User: The target is the N-acyltransferase YncA from Micrococcales, possibly just one domain of it.

Target sequence: MTRVREMTAADWPQIEAIFAAGIAGGEATFETTTPSWEQFDAGKIPDARLVAVADTGAVVGWAAASPVSTRAVYRGVIEHSVYIHPAHHGKGVGRLLLEAFIDAAEEAGYWTIQSSIFPENTTSLRLHERAGFRIVGRRERIARSQLGPHAGIWRDTIVVERRSTRTETSLPHERQQADRPVRLRPQCRSIPDGRRLSASPRR

Starting minibinder sequence: DDDDDDDDVMYARIGNTLLVFAEIEDEEDAPRIARRLARKFVRRLRRRGLEVRRIKFFFELPDGSEIRLTIRN

Predicted structure:
Amino acid sequence: MTRVREMTAADWPQIEAIFAAGIAGGEATFETTTPSWEQFDAGKIPDARLVAVADTGAVVGWAAASPVSTRAVYRGVIEHSVYIHPAHHGKGVGRLLLEAFIDAAEEAGYWTIQSSIFPENTTSLRLHERAGFRIVGRRERIARSQLGPHAGIWRDTIVVERRSTRTETSLPHERQQADRPVRLRPQCRSIPDGRRLSASPRR
Amino acid sequence: DDDDDDDDVMYARIGNTLLVFAEIEDEEDAPRIARRLARKFVRRLRRRGLEVRRIKFFFELPDGSEIRLTIRN
Repeated sequence: MTRVREMTAADWPQIEAIFAAGIAGGEATFETTTPSWEQFDAGKIPDARLVAVADTGAVVGWAAASPVSTRAVYRGVIEHSVYIHPAHHGKGVGRLLLEAFIDAAEEAGYWTIQSSIFPENTTSLRLHERAGFRIVGRRERIARSQLGPHAGIWRDTIVVERRSTRTETSLPHERQQADRPVRLRPQCRSIPDGRRLSASPRR
Repeated sequence: DDDDDDDDVMYARIGNTLLVFAEIEDEEDAPRIARRLARKFVRRLRRRGLEVRRIKFFFELPDGSEIRLTIRN
């Protein structure tokens, strides 16, 4: 049985291993190396940092988000990432993490959650549609893959987003300056858990 | 007591919300199953000194469609 809890710094070795596997697979991200914990911690919003944990206590997935921009006008707009340990794909962990992430992020007052998904990752696209994301559009040949089976190829991405239903007129009340930039153009984030769910959005 | 929560039930507690994911055969069963699961999880949380304000259920039907419902405290 899989549970979700808040991430701690002690989880990092397992989180990094899962992140590295996603990078090596070339279907989840344009990243080529994992960050340090310090870089990850500085780059992610403090809310909605989650891990999925198996009965053995092992971390089998993680979710977190970054601001889409350091500019104050985008405060409350985030881009999320969900990664699942390869041995646990197709077992519903991605859906569990994504829905838990959405709830935590909206409870914390975030207005919009975005993600960029490779068109070939149809499972992630279906999962996001089921979770209430809409397809915003397709960006053609927007970035060049450096690793995996698509190395050297300019790849399309599909942008999806979900608007909070809780705080349509509110922003986080504290004035958060973006002291520490996240990469201003985070590229494709996806959910490697690909096989579990067929999706139809529902209300 | 008994630990049949392994019967394809997954869950997450985030703040004051419990999220529960389960497969069910019929949409008509959803309210009854939700009340049964809610009692089970509330009891389990109370043994740990924890409470939640709401439980959100995500039920998957055999055709892949989903029923969502919430029980509030």

Advisor: The structures and binding effects here are all model predictions, so experiments might show something different.

User: Is predicted binding worse or better with M to Q at position 10 and F to D at position 21, on binder strands 1 and 2?

Advisor: The starting binder has no reliable placement on the target, so its residues have no contacts to describe. Binding is predicted to be worse. The mutant also lacks a clear pose, and the start remains the template.

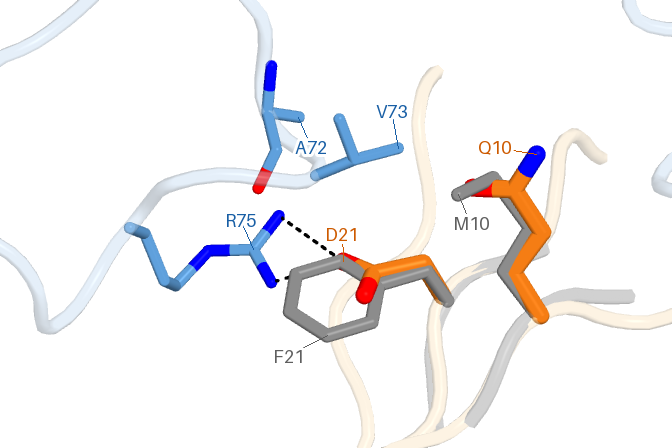
M to Q at position 10 and F to D at position 21 are overlaid, with old side chains gray, new ones orange and target A72, V73 and R75 blue. The close-ups each come from a single predicted structure, whose polar contacts are dashed; only those that persist from model to model count as bonds in the text.

User: Would E to I at position 60 and S to N at position 65, on strands 3 and 4, disrupt binding?

Advisor: Yes, predicted binding suffers. Neither version docks convincingly, so there are no contacts to explain why.

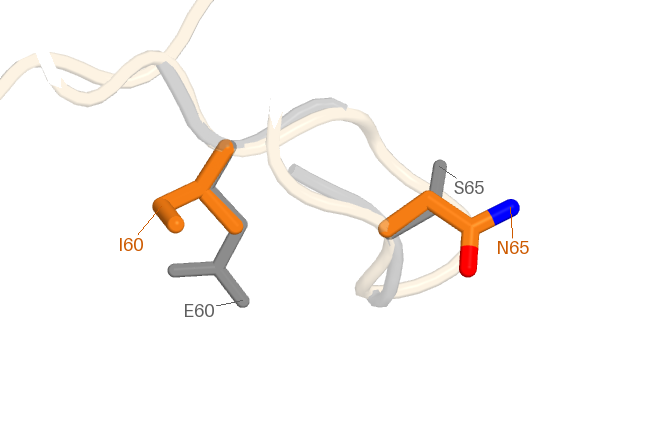
E to I at position 60 and S to N at position 65 are overlaid, with no target residue close enough to draw.

User: How's binding affected by D to M at position 5, in the opening loop, and L to M at position 19, on strand 2?

Advisor: Negatively, in the prediction. The binder's placement is uncertain with or without these methionines.

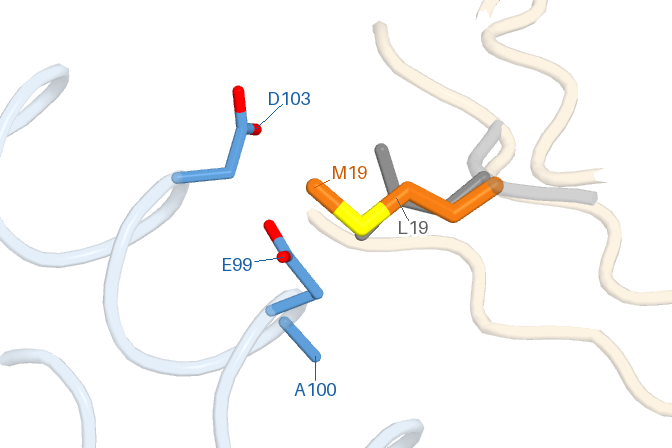
L to M at position 19 is shown with target E99, A100 and D103.

User: Is binding worse or better with A to W at position 12, on strand 1, and S to Y at position 65?

Advisor: It is expected to be worse. Two small side chains become large aromatics, and still no dependable interface emerges.

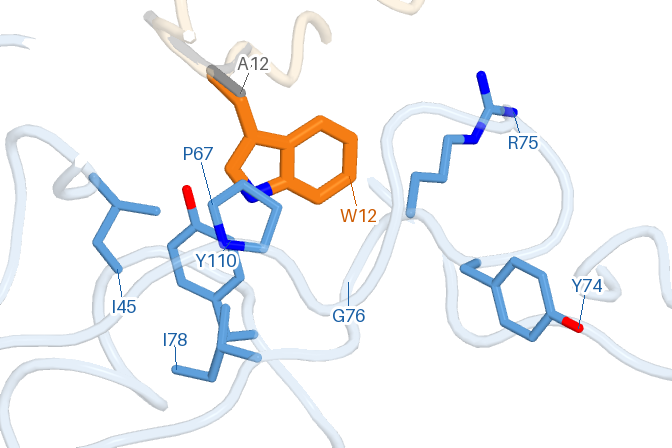
A to W at position 12 is overlaid among target residues including I45, P67, Y74 and Y110.

User: Would L to H at position 19 and R to L at position 54, on strand 3, disrupt binding?

Advisor: Yes, modelled binding weakens. One site gains polarity and the other loses a charge, but with the pose unresolved, the cause is unclear.

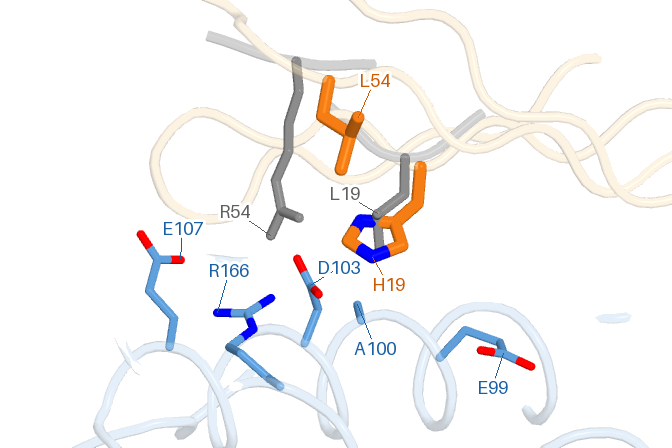
L to H at position 19 and R to L at position 54 appear with target E99, A100, D103, E107 and R166.

User: How's binding affected by F to W at position 21 and E to Q at position 23, both on strand 2?

Advisor: Negatively, as computed. A larger ring and one fewer negative charge leave the binder without a settled site.

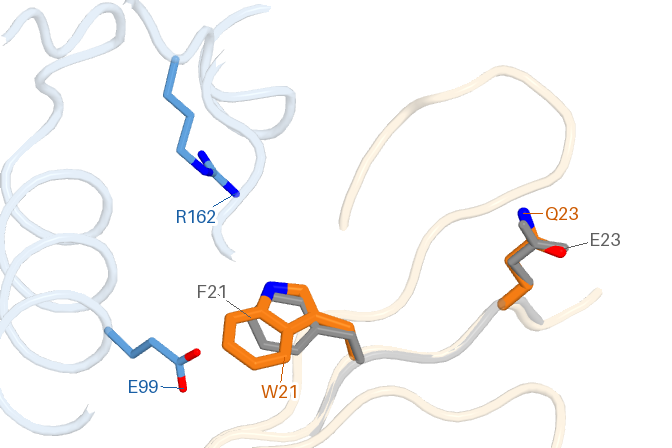
F to W at position 21 and E to Q at position 23 are overlaid beside target E99 and R162.

User: Is binding worse or better with F to Y at position 21 and E to D at position 60?

Advisor: Worse, the prediction says. The added hydroxyl and shorter acid yield no trustworthy contacts, and the template is still the starting sequence.

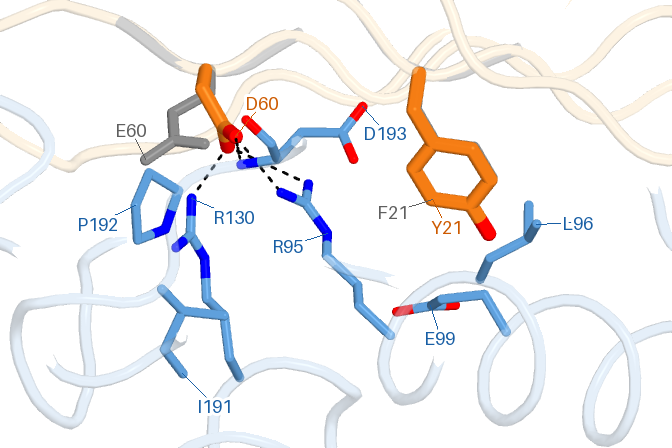
F to Y at position 21 and E to D at position 60 are overlaid near target residues including R95, L96, E99 and R130.

User: Would I to V at position 14, on strand 1, and F to M at position 21 disrupt binding?

Advisor: No, they enhance predicted binding, and a defined pose appears. Binder V14 rests against target A100, D103 and A104, while binder M21 lies on target R95, L96 and E99, all helical residues. Slimmer hydrophobic side chains may let the binder's sheet settle against this helix, though neither mutation can be credited alone. This mutant becomes the template.

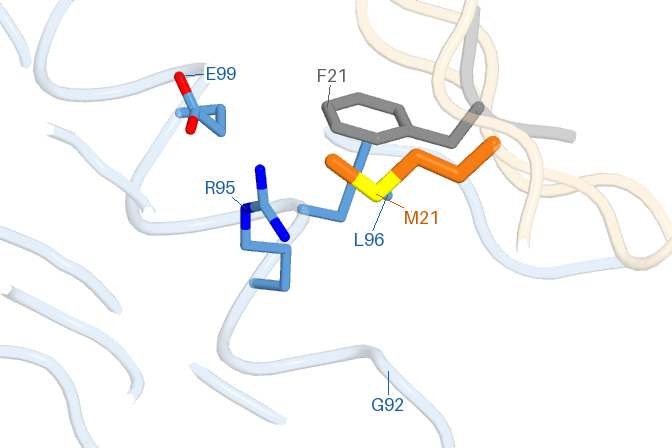
F to M at position 21 is shown with target G92, R95, L96 and E99.

User: How's binding affected by L to F at position 19 and R to Y at position 68?

Advisor: Binder L19 sits against target E99 and A100. Binder R68, on strand 4, forms a salt bridge with target E99 and a hydrogen bond to the backbone of target R130, despite the nearby positive charge of target R95. Predicted binding falls sharply, and the pose becomes uncertain. Tyrosine cannot supply the salt bridge and phenylalanine may crowd the helix, so either could be responsible.

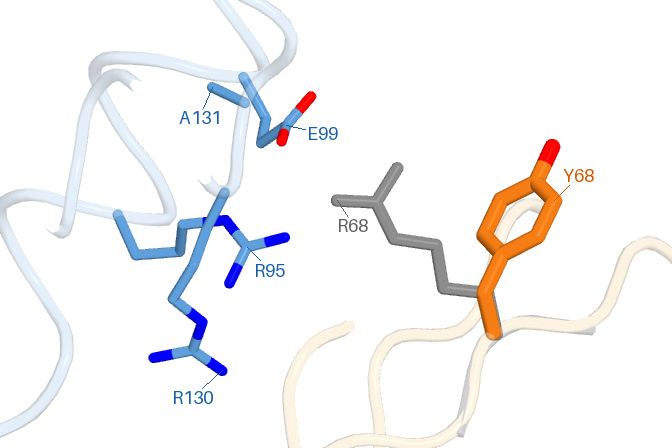
R to Y at position 68 is laid onto the template's pose beside target R95, E99, R130 and A131.

User: Is binding worse or better with R to I at position 13 and L to Q at position 19?

Advisor: Binder R13, on strand 1, only grazes target V4, while binder L19 meets target E99 and A100. Predicted binding is about the same, so the template stays. Binder I13 makes no lasting contact, but Q19 leans on target E99 and hydrogen-bonds to target D103 and the backbone of E99 and A100. The pose shifts, bringing binder V9 and F41 onto target M1. These contacts may compensate for the lost leucine.

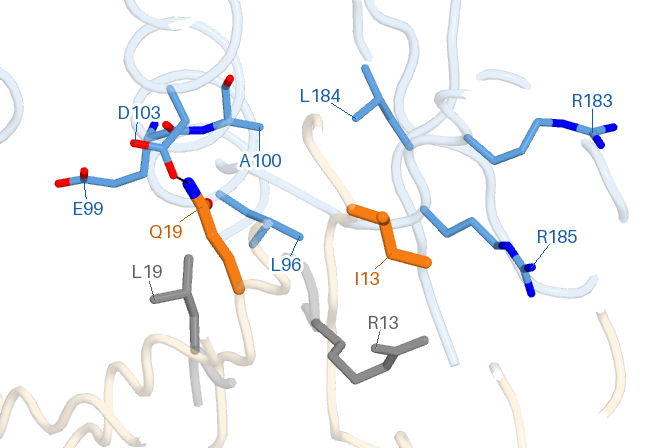
R to I at position 13 and L to Q at position 19 appear with target residues including L96, E99, A100 and D103.

User: Would M to V at position 21 and E to L at position 60 disrupt binding?

Advisor: Binder M21 covers target R95, L96 and E99, and binder E60 has no stable partner on the target. No, predicted binding is greatly enhanced. Binder V21 nestles against target G92, R95 and L96, and binder L60 brushes target K91 and G92. Binder F41, F58 and E66 also gain packing against target M1, R95 and R130, respectively. Compact valine suits a strand and may allow a closer fit, while leucine may be easier than glutamate to shield from water at the interface's edge. Both mutations enter the template.

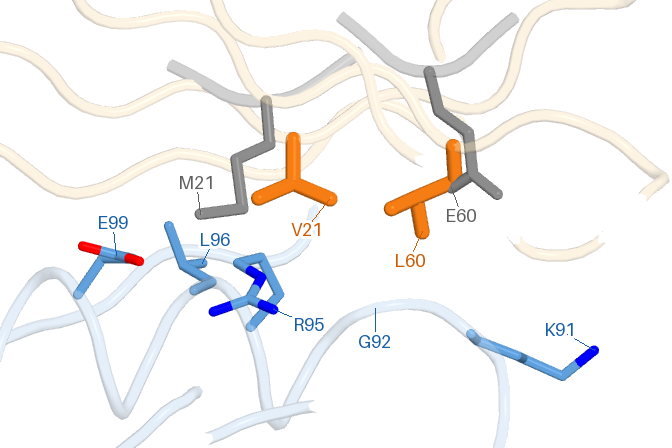
M to V at position 21 and E to L at position 60 are shown with target K91, G92, R95, L96 and E99.

User: How's binding affected by M to L at position 10 and K to R at position 56?

Advisor: Binder M10 touches target T2, G92 and V93, and binder K56, on strand 3, forms a salt bridge with target D103. Predicted binding isn't really affected. Binder L10 keeps the same partners, and R56 bridges to both target E99 and D103. In a shifted pose, binder V9 and Y11 gain contacts with target T2, and binder K40 with target M1. However, binder R68 loses its bridge to target E99, so gains and losses may cancel. The template is unchanged.

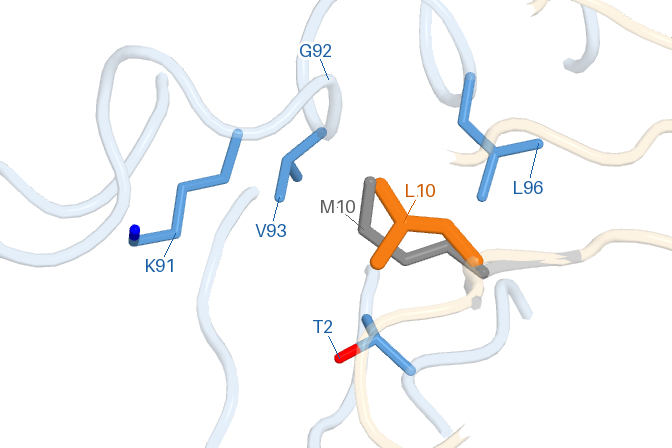
M to L at position 10 is overlaid beside target T2, K91, G92, V93 and L96.

User: Is binding worse or better with V to T at position 9 and R to L at position 68?

Advisor: Binder V9, in the opening loop, rests on target M1, and binder R68 holds target E99 and the R130 backbone. Modelled binding is far worse. The binder moves, with T9 only skimming target M1 and T2, and binder V21 leaving target R95. Binder L68 and D7 make backbone hydrogen bonds to target V182 and M1, respectively. These probably cannot replace the arginine's polar contacts, although looser packing at position 9 may contribute.

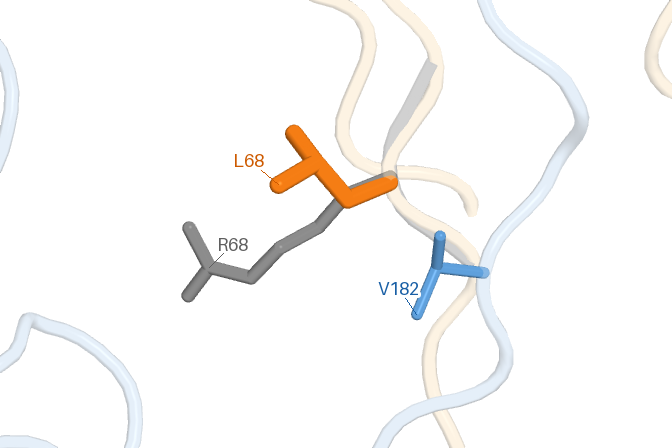
R to L at position 68 is overlaid beside target V182.

User: Would D to A at position 7 and N to R at position 16, both in loops, disrupt binding?

Advisor: Binder D7 just reaches target M1, and binder N16 has no persistent target contact. No, predicted binding looks undisturbed. The new residues are equally peripheral, which probably explains why their charge matters little. Binder V21 loses its contact with target R95 without apparent cost. Neither mutation is kept.

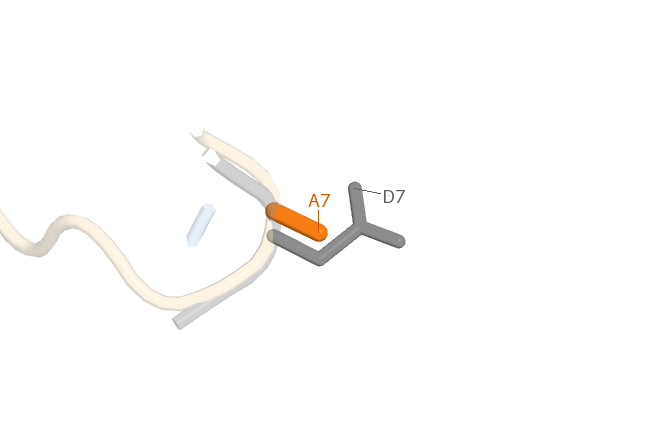
D to A at position 7 is shown with no target residue near enough to draw.

User: How's binding affected by M to L at position 10 and L to E at position 60?

Advisor: Binder M10 lies against target T2, G92 and V93, and binder L60 lightly touches target K91 and G92. The predicted effect is strongly negative. Binder L10 now meets target T2, V93 and L96, while binder E60 makes no consistent contact. Since L10 is tolerated alongside R56, suspicion falls on the glutamate, though the faint contacts at position 60 don't explain so large a drop.

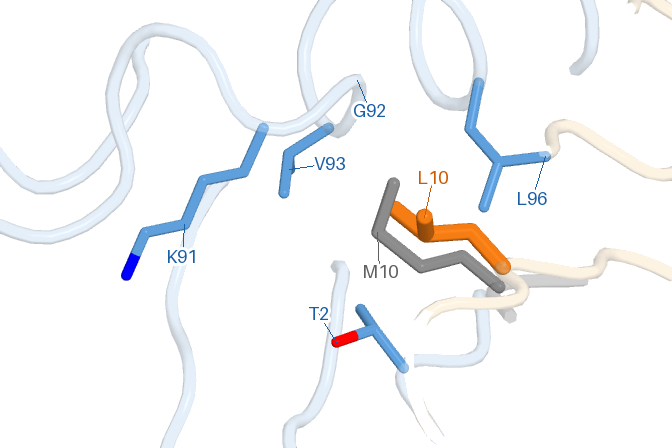
M to L at position 10 is shown with target T2, K91, G92, V93 and L96.

User: Is binding worse or better with E to Y at position 66 and R to L at position 68?

Advisor: On strand 4, binder E66 forms a salt bridge with target R95 and lies against R130, while binder R68 pairs with target E99. Binding is predicted to be much worse, and the binder can no longer be placed reliably. Neither replacement is charged, so losing both salt bridges is a plausible cause.

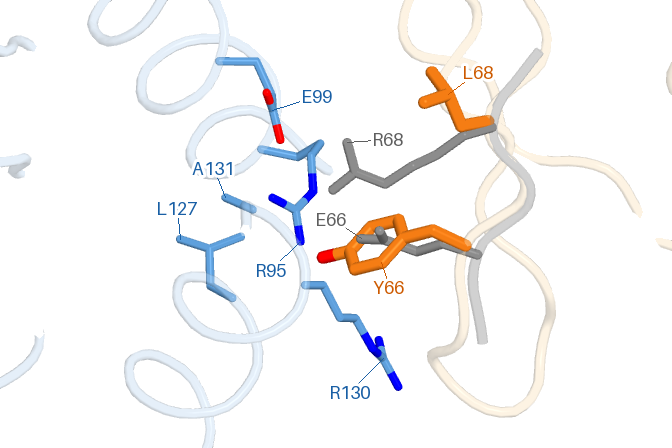
E to Y at position 66 and R to L at position 68 are laid onto the template's pose beside target R95, E99, L127, R130 and A131.

User: Would D to N at position 6 and V to T at position 21 disrupt binding?

Advisor: Binder D6, in the opening loop, hardly contacts target M1, whereas binder V21 fits against target G92, R95 and L96. Yes, predicted binding is severely disrupted, and no clear pose remains. Threonine is about valine's size, so the likely problem is burying its hydroxyl against target L96, though the loop mutation cannot be excluded.

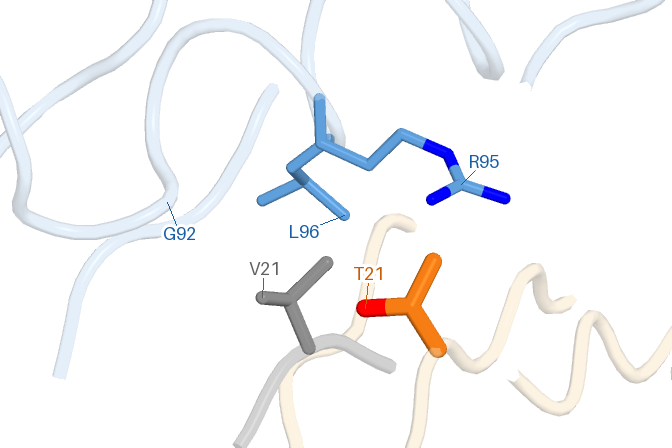
V to T at position 21 is shown with target G92, R95 and L96.

User: Which design comes out best, and what does this target want from a binder?

Advisor: The best carries I to V at position 14, F to V at position 21 and E to L at position 60, and is predicted to bind far better than the start.

Final sequence: DDDDDDDDVMYARVGNTLLVVAEIEDEEDAPRIARRLARKFVRRLRRRGLEVRRIKFFFLLPDGSEIRLTIRN

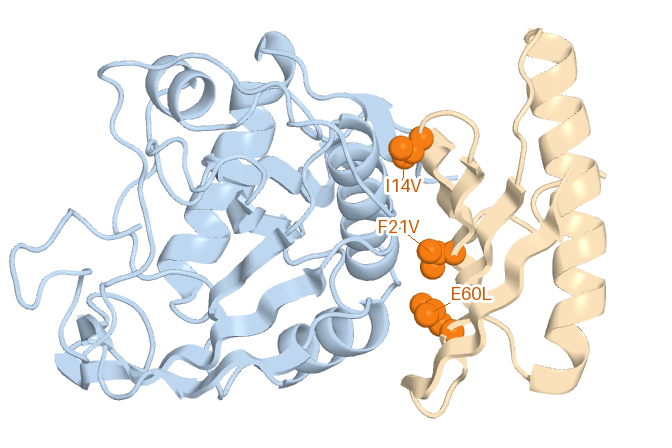
The final complex shows the target in pale blue and the binder in pale orange, with side chains that differ from the start as orange spheres.

The predictions favor a sheet lying across the target's helix from V93 to A104 and pairing with its N-terminal stretch. Binder Y11 makes backbone hydrogen bonds with target T2 and V4, and joins binder V9 and F41 around target M1. Binder M10, A12, V14, L19, V21 and F58 provide a hydrophobic face toward the helix. Compact, nonpolar valine is favored at positions 14 and 21, and leucine over glutamate at 60.

Beside that face, the predictions favor complementary charges: binder K56 with target D103, binder E66 with target R95, and binder R68 with target E99. Binder G64, E66 and R68 also engage target R130. Arginine at 56 and glutamine at 19 appear tolerated, as do the mutations at peripheral positions 7, 13 and 16.

The predictions argue against aromatic or polar side chains at binder position 21, rings at 19, and removing the charges at 66 and 68. Because every mutant changes two residues, each of these single-position preferences is an inference.